# Minibinder substitutions against a TetR-type protein

The starting design was an 87-residue minibinder directed at an HTH TetR-type domain-containing protein from Actinomycetes.

Target sequence: MVKKTTGGRLTRHDWVHAGFAAVIDSGIEALAVEPLAARMGTTKGSFYWHFADRAELVTAVLDVWEQLATGAVVDELGQVADPRERLRMLLGVVFRDADEDRFEHAVHSAATHPQVVPALARVTASRVGFLTDLFLELGLPRARAHDRARIAYAAYLGHLQLRRLDPVGEPSPDAVRRYADELLAVLATP

Starting binder sequence: MIFKSQLKRAIRLLKKFMKFVKKKGKDDLSDFSEDARIALRDFADALRKFEKSKDKKDRKKDEFDLRFALVSLISALEDFLYAADNR

A model of the two together, with the target as the first chain:
């Protein structure tokens, strides 16, 4: 968790940042007002200045996640003209960061939580849509492209579960590249 | 990794924000404008930390904090402009 060291008032974004870190550490249930206020060295009153309730904080954290983990990625990689290279770059990025994997796992583990369902549904649709477009550009007809996209996304979700069994820490760059290359070979088969 | 598309969006929004603030002066949108100014300062601080990072682990953390600060700046600017448009 990043502690603010400059003398300024806490903002809505400070709460969201602390919330994001808390989810990485302890899952979605970590988004509770009093523990989070204590973590930030402030009061419940400060929280309610920015948020009407806990649900609003949960939504705000998930909105930032949606933009960081999906919106920005789709926007940037969508600029890569070669669909095979775009897929290779995507696979190299998504397996890189243990903290991001923990956040992803926490959100997906809460897939029936009313506050999580709408954001998770949007993110899933966007990611499967991005992958479907990739497979269409690689030459698969639409129905097969969609099925392949769902298979690719299922493999990613399986990775999140398997990663929980691995030692804590960053995976080596070589291991990430090797796994991404293997997955690319499987997914890009005609 | 810092995304060019997000940076371009932030610059466009910041230009609109500066134009509004320059012409309006202090008004009833002061909380929104202060949030945007803080978000901009936080982004600048995160950028400075990232530029100074030497250890690969610190650099990765500082890059994530920079990406977070950029998204937060965009959000704060959009909130201000929405409030300004709906007065």
């Amino acid at each position: 968790m990043v502690k603010k060291t400059t003398g300024g008032r806490l903002t809505r974004h400070d709460w969201v940042h602390a919330g994001f870190a808390a989810v990485i550490d302890s899952g979605i249930e970590a988004l509770a007002v009093e523990p989070l206020a204590a973590r930030m060295g402030t009061t419940k009153g400060s929280f309610y200045w920015h948020f009407a309730d806990r649900a609003e904080l949960v939504t705000a954290v998930l909105d930032v996640w949606e933009q960081l983990a999906t919106g920005a990625v789709v926007d940037e990689l969508g600029q890569v003209a070669d669909p095979r290279e775009r897929l290779r770059m995507l696979l190299g990025v998504v397996f890189r960061d243990a903290d991001e994997d923990r956040f992803e796992h926490a959100v997906h583990s809460a897939a029936t939580h009313p506050q999580v369902v709408p954001a998770l549904a949007r993110v899933t649709a966007s990611r499967v849509g991005f992958l479907t477009d990739l497979f269409l550009e690689l030459g698969l007809p639409r129905a097969r492209a969609h099925d392949r996209a769902r298979i690719a996304y299922a493999a990613y979700l399986g990775h999140l579960q398997l990663r929980r069994l691995d030692p804590v820490g960053e995976p080596s760059p070589d291991a990430v590249r090797r796994y991404a290359d293997e997955l690319l070979a499987v997914l890009a088969t005609p | 990794m810092i995304f060019k598309s997000q940076l371009k969006r932030a610059i466009r929004l910041l230009k609109k924000f500066m134009k509004f603030v320059k012409k309006k002066g202090k008004d009833d949108l002061s909380d929104f404008s202060e949030d945007a100014r803080i978000a901009l300062r936080d982004f600048a601080d995160a950028l400075r930390k990232f530029e100074k990072s030497k250890d690969k682990k610190d650099r990765k953390k500082d890059e994530f904090d920079l990406r977070f600060a950029l998204v937060s700046l965009i959000s704060a600017l959009e909130d201000f402009l929405y409030a300004a448009d709906n007065r």

Binder helix 3 laid F64, F68 and V71 across a largely hydrophobic target patch that included V16, F20, V64 and L68. The binder's N-terminus gathered around target E76, while helix 2 ran past target R9 and T11.

Nothing was measured in the laboratory: all structures were predicted, and each effect was judged from a computed assessment of the interface. Every design was compared with the parent sequence, meaning the best one up to that point.

## The N-terminus and flanking contacts

The first design combined S5K in helix 1 with E34Q in helix 2. Binder S5 had formed a backbone hydrogen bond with target E76, and E34 had grazed target R9. Predicted affinity fell. K5 kept the bond and rested against target D75, but Q34 made no stable contact and binder F3 lost its packing, a plausible source of the cost.

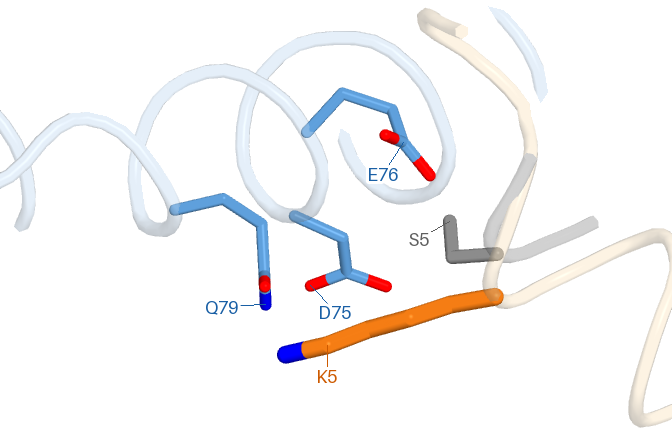
S5K beside target D75, E76 and Q79, with the old side chain gray, the new one orange and target residues blue. Only one of the repeated predictions is pictured each time, with dashes for its possible hydrogen bonds; the description keeps to bonds found in a majority of the models.

F3E and K60R altered an N-terminal loop residue lying on target A72, V73 and E76, and a helix 3 lysine salt-bridged to target D97 and E170. This design underperformed in silico. E3 approached target D75 and R60 approached target R96, so each may have met like-charge repulsion. The binder's backbone hydrogen bonds to target E76 also disappeared.

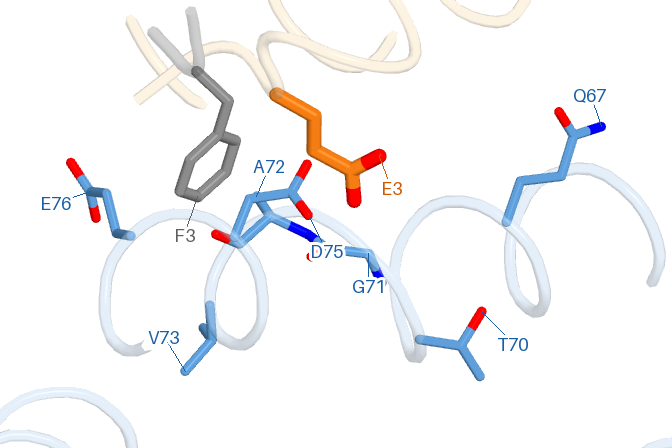
F3E with target A72, V73, D75 and E76.

M1S replaced the binder's first residue, which had no persistent target contact. The predicted effect was strongly negative. The model could not place the binder confidently, a result the methionine's contacts did not explain.

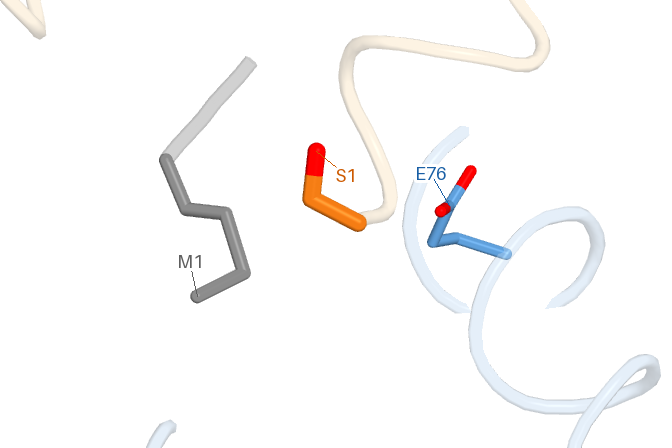
M1S, overlaid on the earlier design's pose, with target E76.

R9H in helix 1 accompanied I38E in helix 2. Binder R9 had brushed target Q67, and I38 had rested on target R9 and T11. By the model, the design was less likely to bind. H9 made no lasting contact and E38 only skimmed the isoleucine's partners, so reduced packing may have contributed.

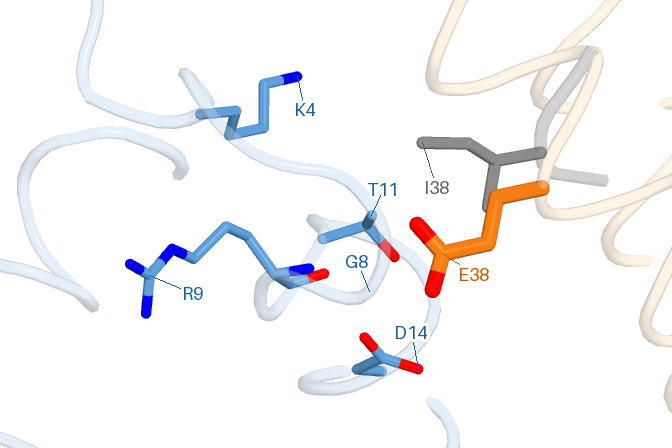
I38E near target R9, T11 and D14.

D45E changed a helix 2 residue without stable contacts, while F64Y added a hydroxyl to a ring lying against target F20, L68 and E100. The pair was expected to hurt. E45 stayed unengaged and Y64 lost target L68, suggesting, without isolating the cause, that a more polar ring fitted poorly. The starting design remained the parent sequence.

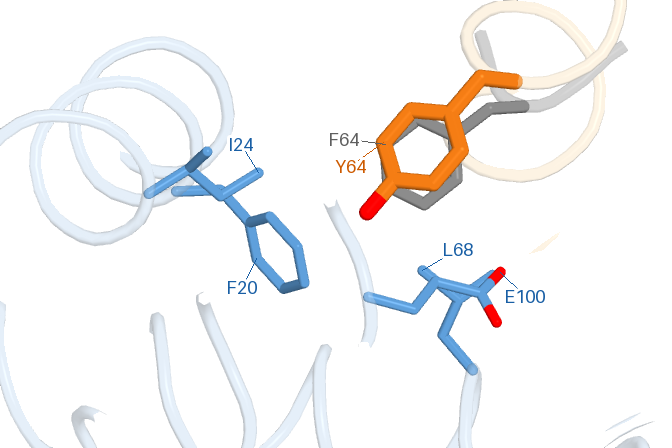
F64Y among target F20, I24, L68 and E100.

## Helix 2 and the surface around target T11

A39E lengthened a binder side chain that had not engaged the target. Predicted affinity was essentially unchanged, and the substitution was not kept. E39 hydrogen-bonded to target T11 and leaned on H13, perhaps recovering only the cost of removing water from its carboxylate.

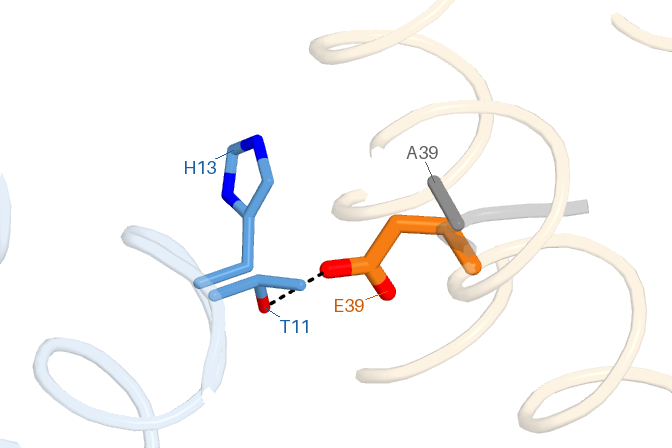
A39E beside target T11 and H13.

I38V and D42S came next. Binder I38 had covered target R9 and T11, while D42 had paired with target K4 but sat near the like-charged D14. The predicted effect was neutral, leaving the parent sequence in place. V38 retained target T11 and S42 reached H13. Relief of repulsion may have offset the lost salt bridges of binder positions 35 and 42.

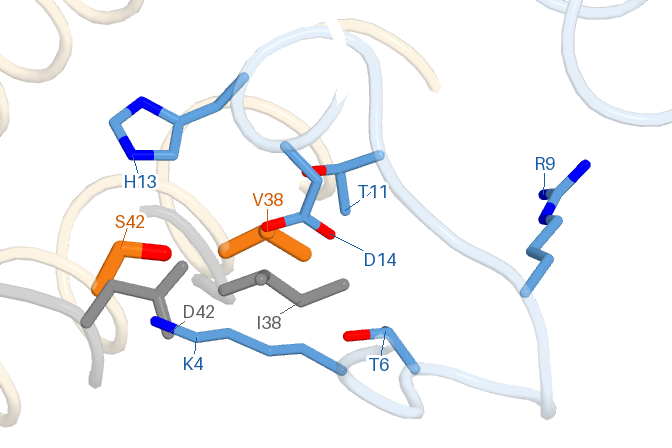
I38V and D42S with target K4, R9, T11, H13 and D14.

I38D replaced the same isoleucine, alongside R41W at a position with no steady contact. The design outperformed in silico and became the parent sequence. D38 touched only target T11, and W41 had no stable partner in this model. Elsewhere, binder D42 and F68 gained packing on target H13, and V71 on target V64, although other contacts were lost. The benefit may have come from subtle reseating and could not be assigned to either substitution.

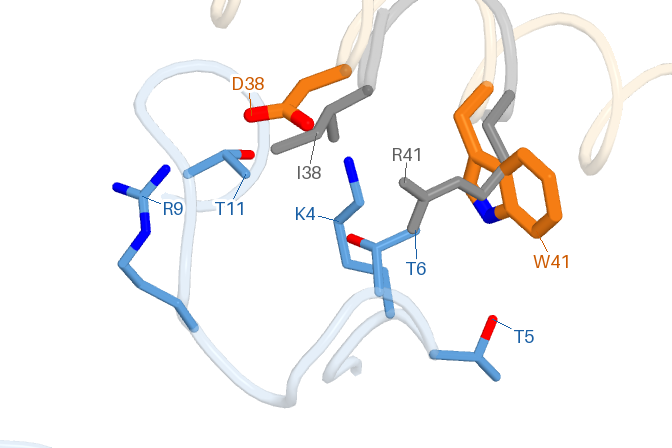
I38D and R41W with target K4, T6, R9 and T11.

## Polar contacts of helices 1 and 3

S5T and D65N modified binder residues that, in the new parent sequence, hydrogen-bonded to target E76 and H17, respectively. Predicted affinity rose, and both were carried forward. These bonds survived, while binder F3 reached target L68 and Q6 added a backbone bond to E76. Threonine keeps serine's hydroxyl and asparagine keeps aspartate's shape without its charge, so either may have refined the fit while preserving its partner.

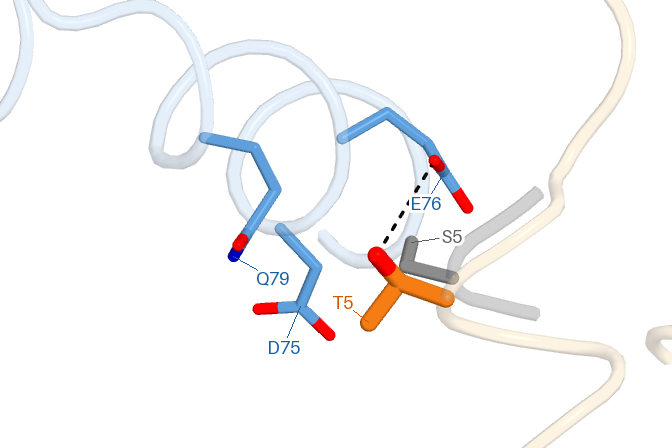
S5T beside target D75, E76 and Q79.

Q6T shortened a binder residue contacting target A72, D75 and E76, and R67V removed an arginine salt-bridged to target E100, though close to R96. The design was much less likely to bind, by the model, and was discarded. T6 scarcely reached target D75, V67 settled on L68, and the pose shifted. Both long polar side chains may have helped position the binder.

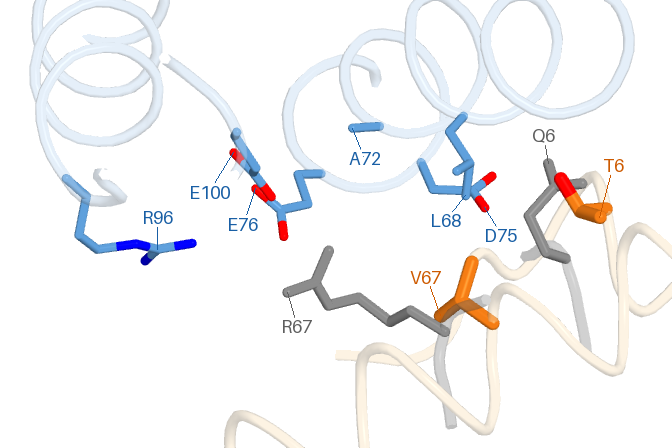
Q6T and R67V with target L68, A72, D75, E76, R96 and E100.

## Helix 3 and the hydrophobic patch

M1E was paired with F68H. Binder M1 by now lay against target V73, E76 and V93, and F68 against target H13, V16, H17, F20 and V64. Predicted affinity fell sharply, so the parent sequence stood. No reliable pose emerged. Both substitutions put polar groups at largely nonpolar contacts, and either might have been responsible.

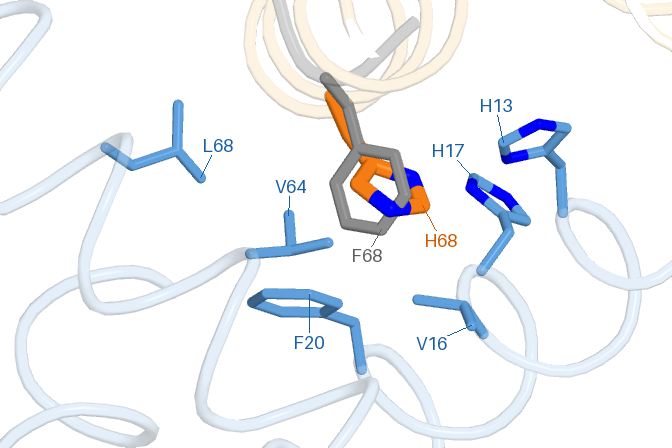
F68H among target H13, V16, H17, F20, V64 and L68.

S72Y enlarged a binder residue that only lightly touched target H13 and V64. It was expected to help and joined the parent sequence. The tyrosine packed against target R12, H13 and V16 and hydrogen-bonded to R12. Its ring probably filled space that serine had left open, while offering a hydroxyl to the patch's polar rim.

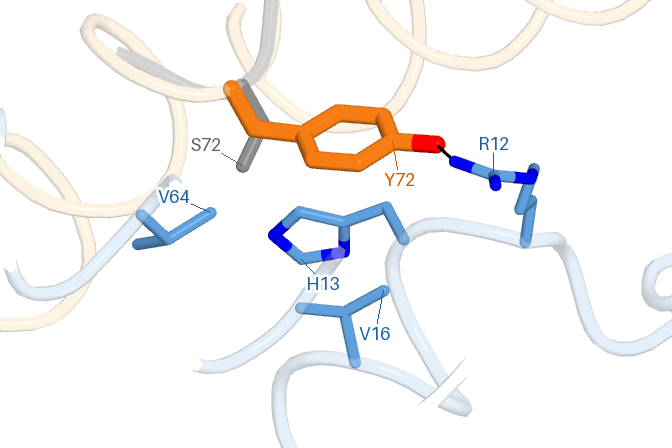
S72Y with target R12, H13, V16 and V64.

S75V changed a binder serine with no regular target partner. The design performed about equally in silico and was not adopted. V75 just brushed target Q67, apparently burying too little surface to matter.

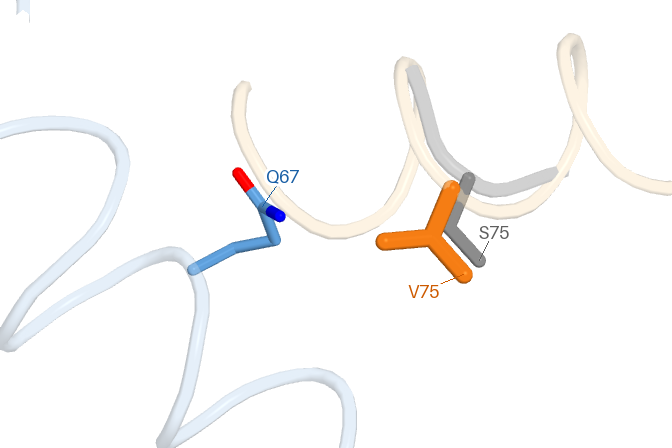
S75V near target Q67.

A39G trimmed an unengaged helix 2 residue, and V71A shortened one nestled against target V64, Q67 and L68. The predicted effect was negative, and neither was retained. G39 made no stable contact, and A71 kept only target L68. Lost hydrophobic packing was a likely cause, though glycine can also destabilize a helix.

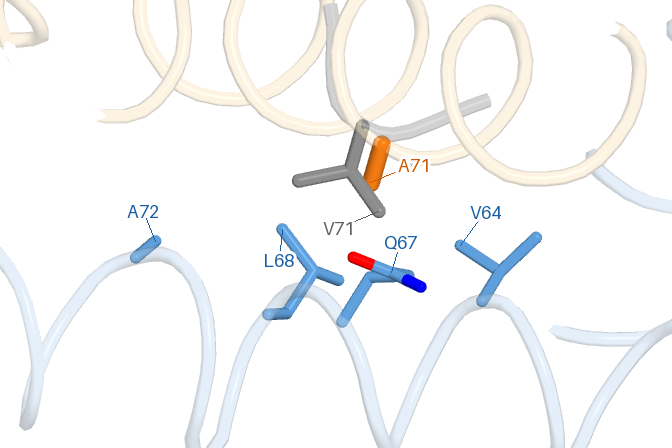
V71A beside target V64, Q67, L68 and A72.

F68Y and Y72F moved a hydroxyl between the binder's rings, from the one bonded to target R12 to the one seated among target H13, V16, H17, F20 and V64. This design underperformed by a wide margin in silico. Y68 bonded to the backbone of target H17 but lost V16, F72 lost target R12, and binder N65 lost its bond to H17. The hydroxyl seemed better suited to the rim than the center, although neither substitution was tested alone.

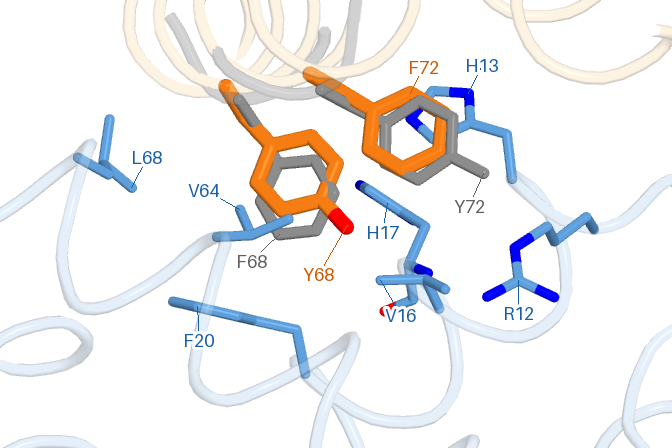
F68Y and Y72F with target R12, H13, V16, H17, F20, V64 and L68.

## The interface as a whole

The best design carried S5T, I38D, R41W, D65N and S72Y. Its predicted affinity was far above that of the start, and its interface was modelled with confidence. In this complex, binder W41 rested against target V2.

Final binder sequence: MIFKTQLKRAIRLLKKFMKFVKKKGKDDLSDFSEDARDALWDFADALRKFEKSKDKKDRKKDEFNLRFALVYLISALEDFLYAADNR

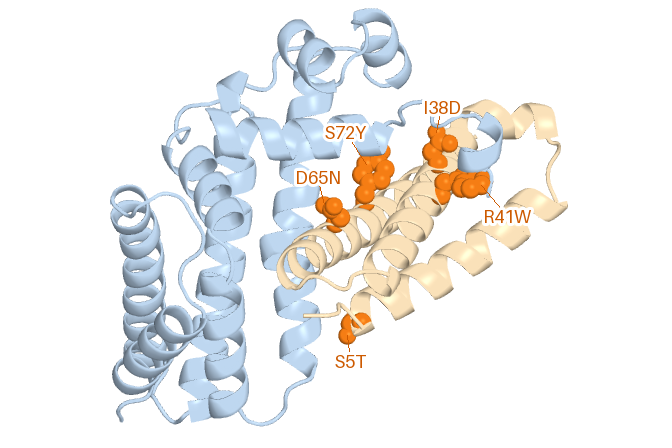
The final complex, with the target pale blue, the binder pale orange and side chains that differ from the start as orange spheres.

The predictions favored a nonpolar center on binder helix 3: phenylalanines at 64 and 68 and valine at 71, covering target V16, F20, V64 and L68. At its rim, they favored Y72 reaching target R12, N65 bonding to H17 and R67 pairing with E100. The binder's N-terminus fared best with hydrophobic M1 and F3, followed by T5 and Q6 hydrogen-bonding around target D75 and E76. On helix 2, D38 and W41 were supported only as a pair.

The predictions argued against replacing binder M1, adding polarity to the central rings, shrinking V71 or placing like charges near target D75 and R96, although most of this evidence came from paired substitutions. Extra peripheral contacts at binder positions 39 and 75 offered no computed benefit.